A lone tryptophan, set in a helix among hydrophobic side chains, marks this site on a DUF1292 domain-containing protein from the Terrabacteria group. The binder is a nanobody, numbered sequentially along its chain and not by an antibody scheme. Structures and outcomes alike are computed, and no binding has been measured.

Target sequence: MSRISIKNMDGTMEEVDLVNAFKINELNKRFVILSKGESAGEGMSKIYVSEFIENEPGVYSLVGIKDDQIWQRVKEAMKQIVES

Starting binder: QVQLQESGGGLVEAGGSLRLSCLGSGLILNYLVVGWFRQAPGKEREFVASIFANGVSTNYADSVKGRFTISRDNAKNTVYLQMSSLKPEDTAVYYCAGIRSDLFMVWGQGTQVTVSS

Predicted starting complex, target first:
């Protein structure tokens, strides 16, 4: 699965690319890496990470990572993937 | 200054195969994810495939699943996209992209793939 629709806080729908996903076993949570094509200057684009929940086959919910402790653990997991 | 350099594009007949390479200038192993995107004339850039730094997870666009394979060779500092059963609709500029762990994506310059019928 590679292209998904998400609902913004203002109620509008946005299509984004699901680039890849990972699981943090100690949290028993799945996360997705999303690209919206937004330029960040100098040949770069901004990337987003959200929690991913599959409610039914093919039906997904993306949940923002609002808990600072969970966000720090997510950043550490991504760093460990690079360092492993 | 990080550079990703694509190679291997060209003209190929429908049903054929082609392998694209993405070479990093000393930094490809530092990307959380390396992936391929493509853009056909007049269309938005679309995701094709990606692979994590540690190689354990890959993802494919539905339109290429079963035909394209992404892989990496750490000894050569290179990520590959093996394309098989190519169709004219696969014609596009293919871009390598690397996602850093600070959540910025860095783009290569692109390589043209043209699939003739």
């Amino acid at each position: 699965m590679s292209r998904i629709s998400i609902k913004n806080m203002d109620g509008t729908m946005e299509e984004v690319d699901l680039v890849n996903a990972f699981k943090i076993n100690e949290l028993n949570k799945r996360f997705v890496i999303l690209s919206k094509g937004e330029s960040a200057g100098e040949g770069m684009s901004k990337i987003y990470v959200s929690e991913f929940i599959e409610n039914e086959p093919g039906v997904y919910s993306l949940v923002g990572i609002k808990d600072d402790q969970i966000w720090q653990r997510v950043k550490e997991a991504m760093k460990q993937i690079v360092e492993s | 200054q990080v550079q990703l350099q694509e190679s291997g594009g060209g003209l190929v007949e429908a049903g054929g195969s082609l392998r694209l390479s993405c070479l990093g200038s000393g930094l490809i192993l530092n990307y959380l994810v390396v992936g391929w995107f493509r853009q056909a004339p007049g269309k938005e850039r679309e995701f094709v495939a990606s692979i994590f730094a540690n190689g354990v997870s890959t993802n494919y666009a539905d339109s290429v699943k079963g035909r394209f394979t992404i892989s990496r060779d750490n000894a050569k500092n290179t990520v590959y996209l093996q394309m098989s059963s190519l169709k004219p609709e696969d014609t596009a500029v293919y871009y390598c992209a690397g996602i850093r762990s600070d959540l910025f994506m860095v783009w290569g310059q692109g390589t043209q793939v043209t699939v003739s019928s």

The target's helical patch includes Trp71, Met78, Ile81 and Val82, and the neighbouring strands and loops expose backbone for hydrogen bonding. The binder's CDR1 meets the helical patch, CDR2 lies against the strand carrying target Val19 and Asn20, and CDR3 pairs with the loop from target Gly43 to Ile47. Every swap is made in the binder, and each mutant is built on and compared with the running best, initially the starting design.

## Mutant 1

With Leu103Gly, predicted binding weakens sharply. Leu103, in CDR3, forms a backbone hydrogen bond with target Ile47 and rests its side chain against target Ile47, Val49, Trp71 and Met78. With glycine, the model cannot place the binder reliably. Removing the side chain probably empties a hydrophobic pocket and loosens the loop.

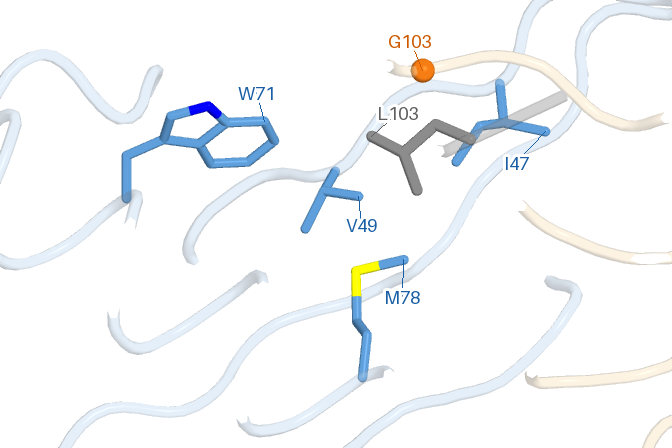
Leu103Gly with target Ile47, Val49, Trp71 and Met78; in close-ups the old side chain is gray, the new one orange and the target's residues blue. Dashes in these pictures mark polar contacts in a single prediction; the text counts only contacts that most of the models share.

## Mutant 2

Given Asn30Gly + Asn59Arg, the model would expect diminished binding. Asn30, in CDR1, only grazes target Val82, and glycine makes no stable contact. Asn59, in CDR2, hydrogen-bonds to the backbone of target Met1, Leu18 and Val19, whereas the longer arginine loses the bond to Val19. Binder Ala53 reaches target Gln80, but binder Leu32 leaves the helical patch. Either swap could be responsible.

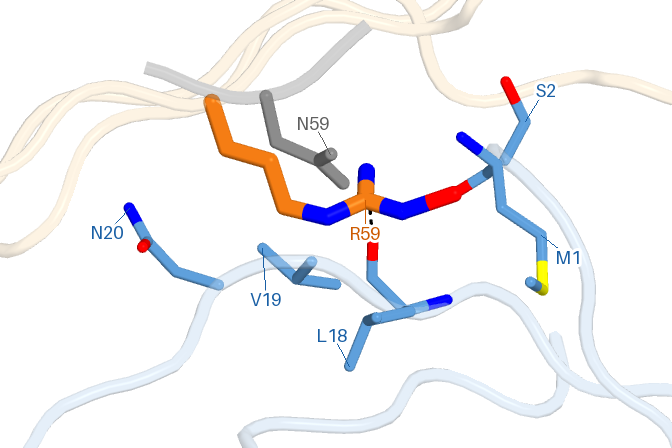
Asn59Arg with target Met1, Ser2, Leu18, Val19 and Asn20.

## Mutant 3

Variant Ile51Ser + Phe52Ser is annotated as strongly affinity-lowering in the prediction. CDR2 position 51 is marginal to the interface with either residue. The Phe52 ring, however, covers target Asn20, Ala21, Phe22, Ile33 and Ile81, while serine merely brushes Asn20. Binder Leu32 also loses its helical contacts, although binder Ser57 gains a bond to the target Ala21 backbone. The missing ring is the likelier cause, but neither swap is isolated.

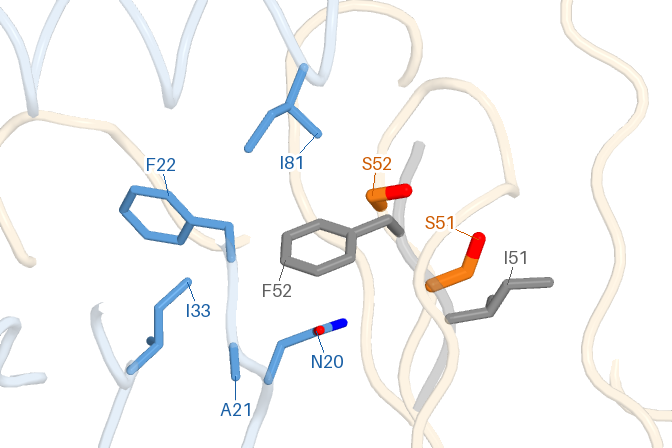
Ile51Ser + Phe52Ser with target Asn20, Ala21, Phe22, Ile33 and Ile81.

## Mutant 4

The Asn30Ser variant's affinity probably sinks far below that of the running best. No dependable pose emerges. The faint contact of Asn30 with target Val82 does not explain so large an effect; the asparagine may instead help shape CDR1.

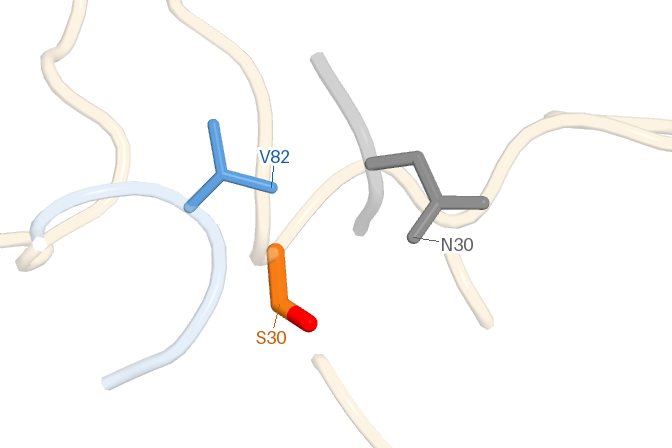
Asn30Ser overlaid on the earlier design's pose, with target Val82.

## Mutant 5

With Ser57Gln, the predicted affinity of the binder for the target rises. Ser57, in CDR2, hydrogen-bonds to target Asn20 through both backbone and side chain, and glutamine keeps only the backbone bond. The serine hydroxyl thus seems dispensable, although the contacts do not account for the gain. Ser57Gln is carried forward.

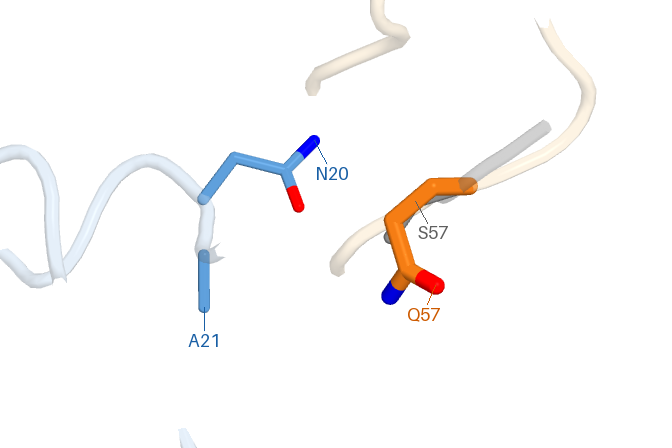
Ser57Gln with target Asn20 and Ala21.

## Mutant 6

With Leu103Lys applied, binding to the target is presumably much reduced. The leucine's contacts with target Ile47, Val49, Trp71 and Met78 give way to an uncertain pose. Lysine is long enough to enter this pocket, but burying its charge among nonpolar groups is likely to be costly.

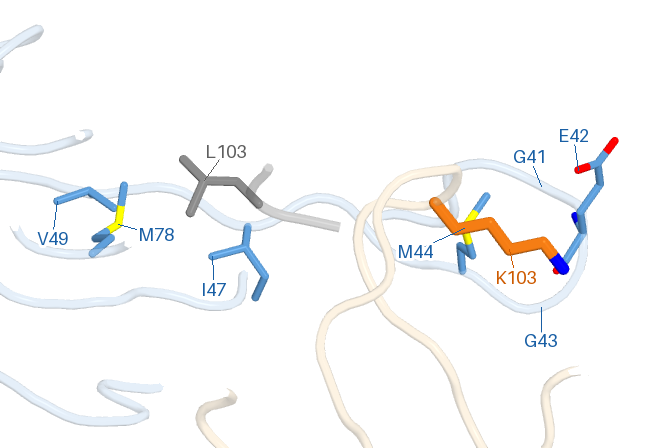
Leu103Lys overlaid on the earlier design's pose, with target Gly41 to Met44, Ile47, Val49 and Met78.

## Mutant 7

With Leu103Trp, modelled binding weakens. Tryptophan still meets target Val49, Trp71 and Met78, but loses both the packing and the backbone bond with target Ile47. Binder Ala53 and Met105 gain contacts, while binder Leu32 and Phe52 shed some and Gln57 loses its bond to target Asn20. Tryptophan fares better than glycine or lysine, suggesting that the pocket wants a hydrophobe, but its bulk probably displaces the backbone.

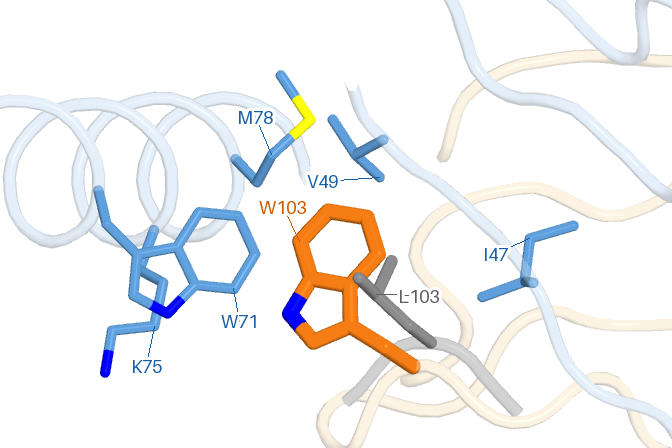
Leu103Trp with target Ile47, Val49, Trp71, Lys75 and Met78.

## Mutant 8

Given Arg100Trp, the model would expect greatly diminished binding. Arg100, in CDR3, lies just within reach of target Met44, and tryptophan finds no lasting partner. The binder shifts, with its Leu32 leaving target Ile81 and Val82 and its Phe47 leaving target Asp17. The arginine may support the loop's conformation, since its direct contact is so slight.

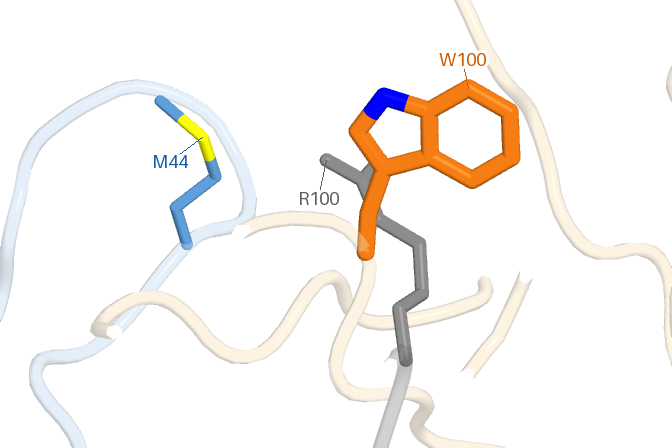
Arg100Trp with target Met44.

## Mutant 9

Variant Leu32Arg is annotated as affinity-lowering by the model. Leu32, in CDR1, sits against target Met78, Ile81 and Val82. Arginine trades Val82 for target Lys79, bringing like charges together beside a patch that probably suits leucine better. Binder Tyr60 gains a backbone bond with target Met1, but binder Ile99 and Leu103 lose packing against target Val19 and Ile47, respectively.

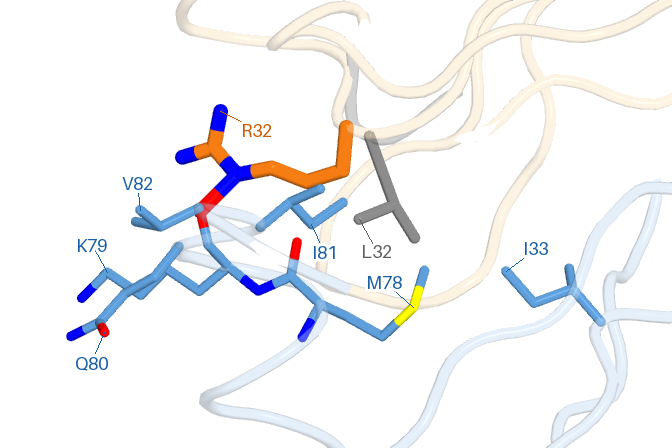
Leu32Arg with target Ile33 and Met78 to Val82.

## Mutant 10

The Ser101Asn + Met105Tyr variant's affinity probably drops well below that of the running best. In CDR3, Ser101 skims target Met78 and Val82, while Met105 bonds to the target Ser45 backbone and lies against target Ser45 and Ile47. The mutant cannot be positioned with confidence. A rigid tyrosine might crowd the backbone pairing, or asparagine might suit the hydrophobic helix face poorly; the effects cannot be separated.

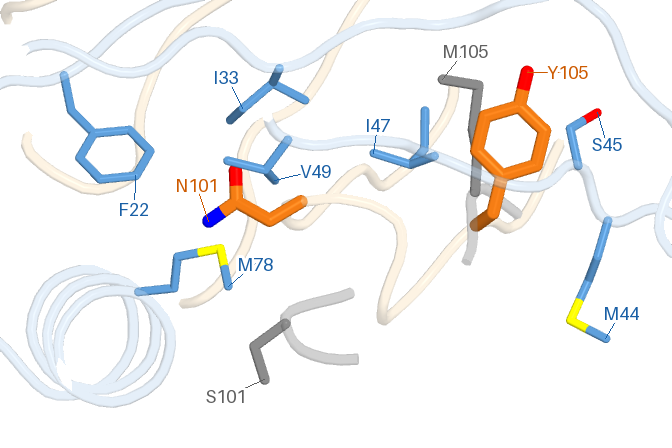
Ser101Asn + Met105Tyr overlaid on the earlier design's pose, with target residues including Ser45, Ile47 and Met78.

## Mutant 11

With Val33Trp, the computed affinity falls steeply. Binder Val33, in CDR1, lightly contacts target Val19 and Ile33. Tryptophan presses on target Val19 and Asn20, and the pose moves. New contacts form elsewhere, but binder Leu32 slides from target Ile81 and Val82 toward Lys79, and binder Phe47 loses target Ser2. The large ring appears to act as a wedge.

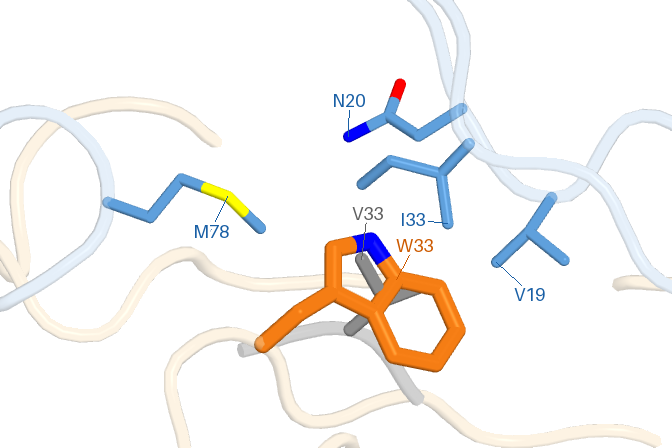
Val33Trp with target Val19, Asn20, Ile33 and Met78.

## Mutant 12

With Ser101Ile applied, binding to the target is presumably enhanced. Where serine hardly reaches target Met78 and Val82, isoleucine settles against target Met78 and Lys79. A branched hydrophobe plausibly fills spare room beside the methionine and the aliphatic stem of the lysine. Ser101Ile joins Ser57Gln in the running best.

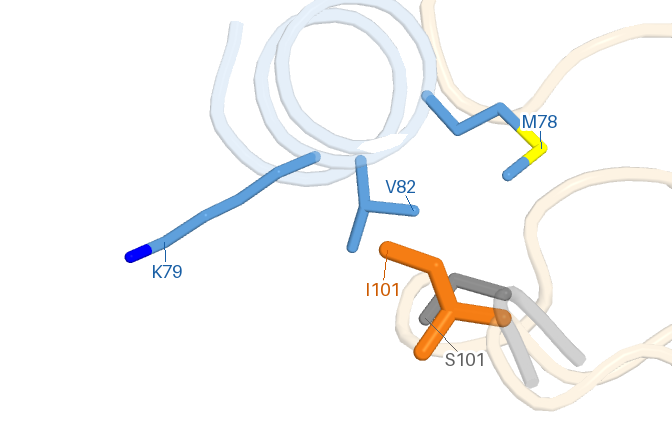
Ser101Ile with target Met78, Lys79 and Val82.

## Mutant 13

With Asn30Gly, predicted binding weakens markedly. As with serine here, a residue that only brushes target Val82 is replaced and the pose becomes unreliable, again hinting at a structural role for Asn30. The same swap appears in mutant 2 with a milder outcome, but alongside Asn59Arg and in an earlier background.

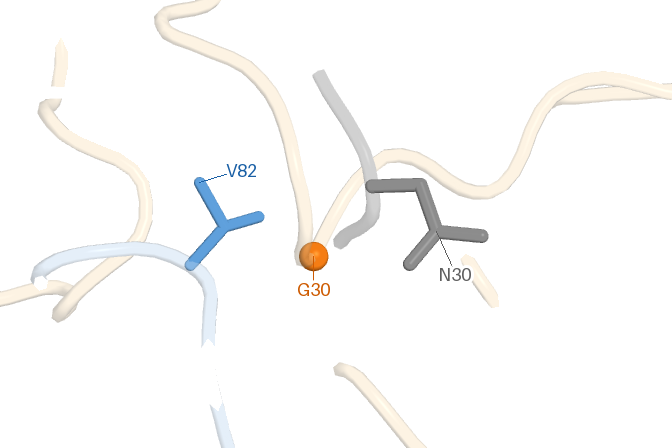
Asn30Gly with target Val82.

## Mutant 14

Given Val56Asp, the model would expect essentially unaltered binding. Neither residue makes persistent contact with the target, so this CDR2 position probably leaves the new charge in solvent. The swap is not carried forward.

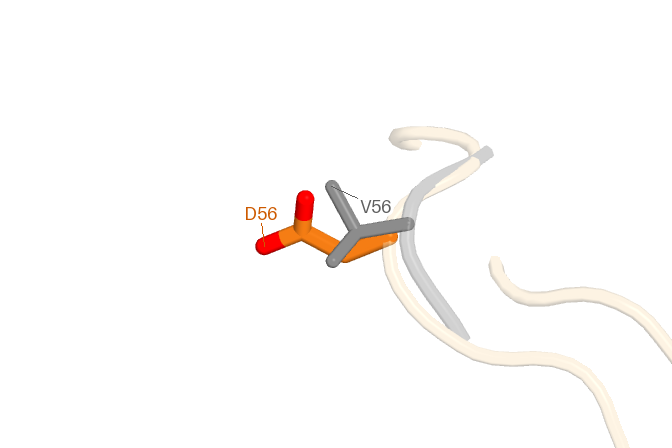
Val56Asp, with no target residue close enough to be drawn.

## Mutant 15

Variant Tyr31Leu + Phe104Leu is annotated as affinity-enhancing in the prediction. CDR1 position 31 stays at the fringe of target Val82. In CDR3, Phe104 lies against target Ala40 and Lys46 in the running best, whereas leucine turns to target Met44. Binder Trp107 loses its backbone bond with target Gly43. Leucine against methionine is a reasonable hydrophobic match, but neither swap can be credited alone. Both are carried forward.

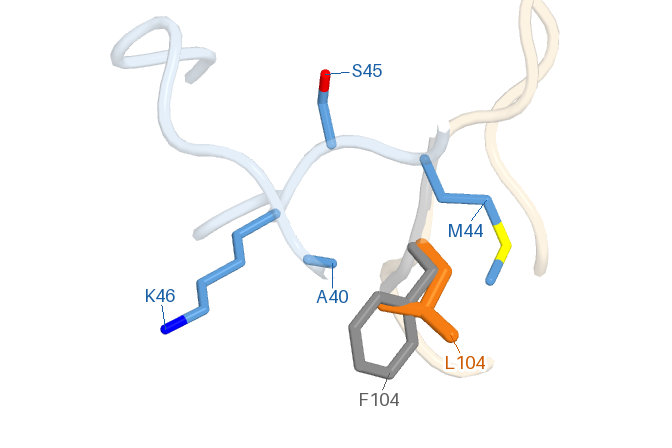
Phe104Leu with target Ala40, Met44, Ser45 and Lys46.

## Mutant 16

The Arg100Phe + Leu104His variant's affinity probably sinks below that of the running best. Arg100 grazes target Met44 and Leu104 rests on it, but neither replacement holds a contact. Binder Leu103 loses target Met78 and its backbone bond with target Ile47, which gains such as a salt bridge from binder Arg45 to target Asp17 apparently fail to offset. The result echoes Arg100Trp, although the more polar histidine may share the blame.

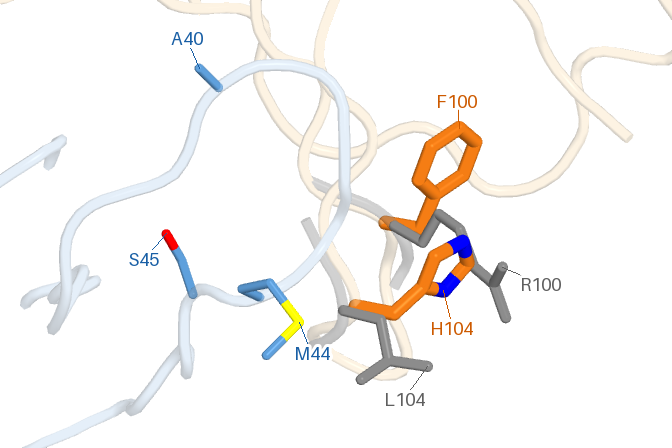
Arg100Phe + Leu104His with target Ala40, Met44 and Ser45.

## Mutant 17

With Ser50Thr, the predicted affinity for the target falls. Threonine preserves this CDR2 serine's hydrogen bonds to target Asn20 and the Val19 backbone, along with its packing against Val19. Binder Ile99, however, no longer reaches that valine. The added methyl group may crowd a closely fitted spot.

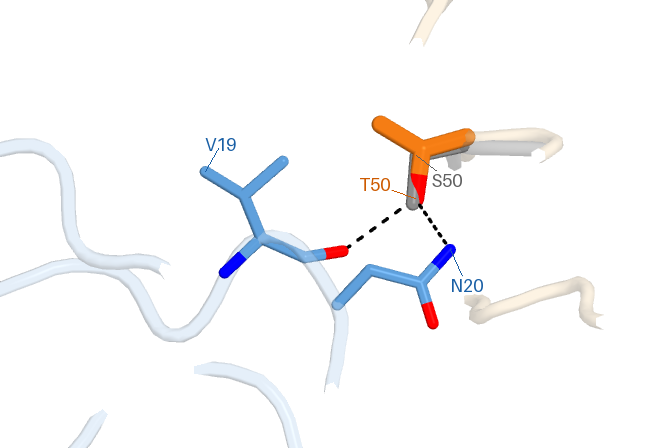
Ser50Thr with target Val19 and Asn20.

## What the predictions favor

The overall best design is mutant 15, which carries Tyr31Leu + Ser57Gln + Ser101Ile + Phe104Leu. It has a confidently modelled interface and is predicted to bind far better than the starting design.

Final binder: QVQLQESGGGLVEAGGSLRLSCLGSGLILNLLVVGWFRQAPGKEREFVASIFANGVQTNYADSVKGRFTISRDNAKNTVYLQMSSLKPEDTAVYYCAGIRIDLLMVWGQGTQVTVSS

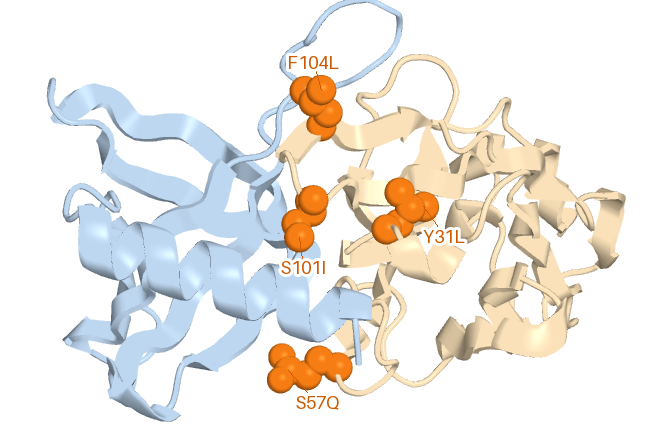
The whole final complex, with the target in pale blue, the binder in pale orange and the side chains that differ from the start as orange spheres.

The predictions favor medium-sized aliphatic side chains against the target's hydrophobic surface: binder Leu103 in the pocket formed by Ile47, Val49 and Met78, binder Leu32 on Met78, Ile81 and Val82, and binder Ile101 beside Met78 and Lys79. Binder Phe52 supplies an aromatic cover for target Phe22, Ile33 and Ile81, and binder Leu104 meets target Met44, though neither is tested alone.

The favored design also uses compact polar residues, Ser50 and Asn59, to bond with the backbone around target Val19, and carries glutamine at position 57. Its Leu103 and Met105 keep their backbone pairing with target Ile47 and Ser45, and its framework Glu44 forms a salt bridge with target Arg3.

In the binder, the predictions argue against positive charge at positions 32 and 103, glycine or tryptophan at 103, and extra bulk at 33 or 50. They also favor keeping Asn30 and Arg100: although these scarcely contact the target, every mutant that replaces one is expected to bind more weakly.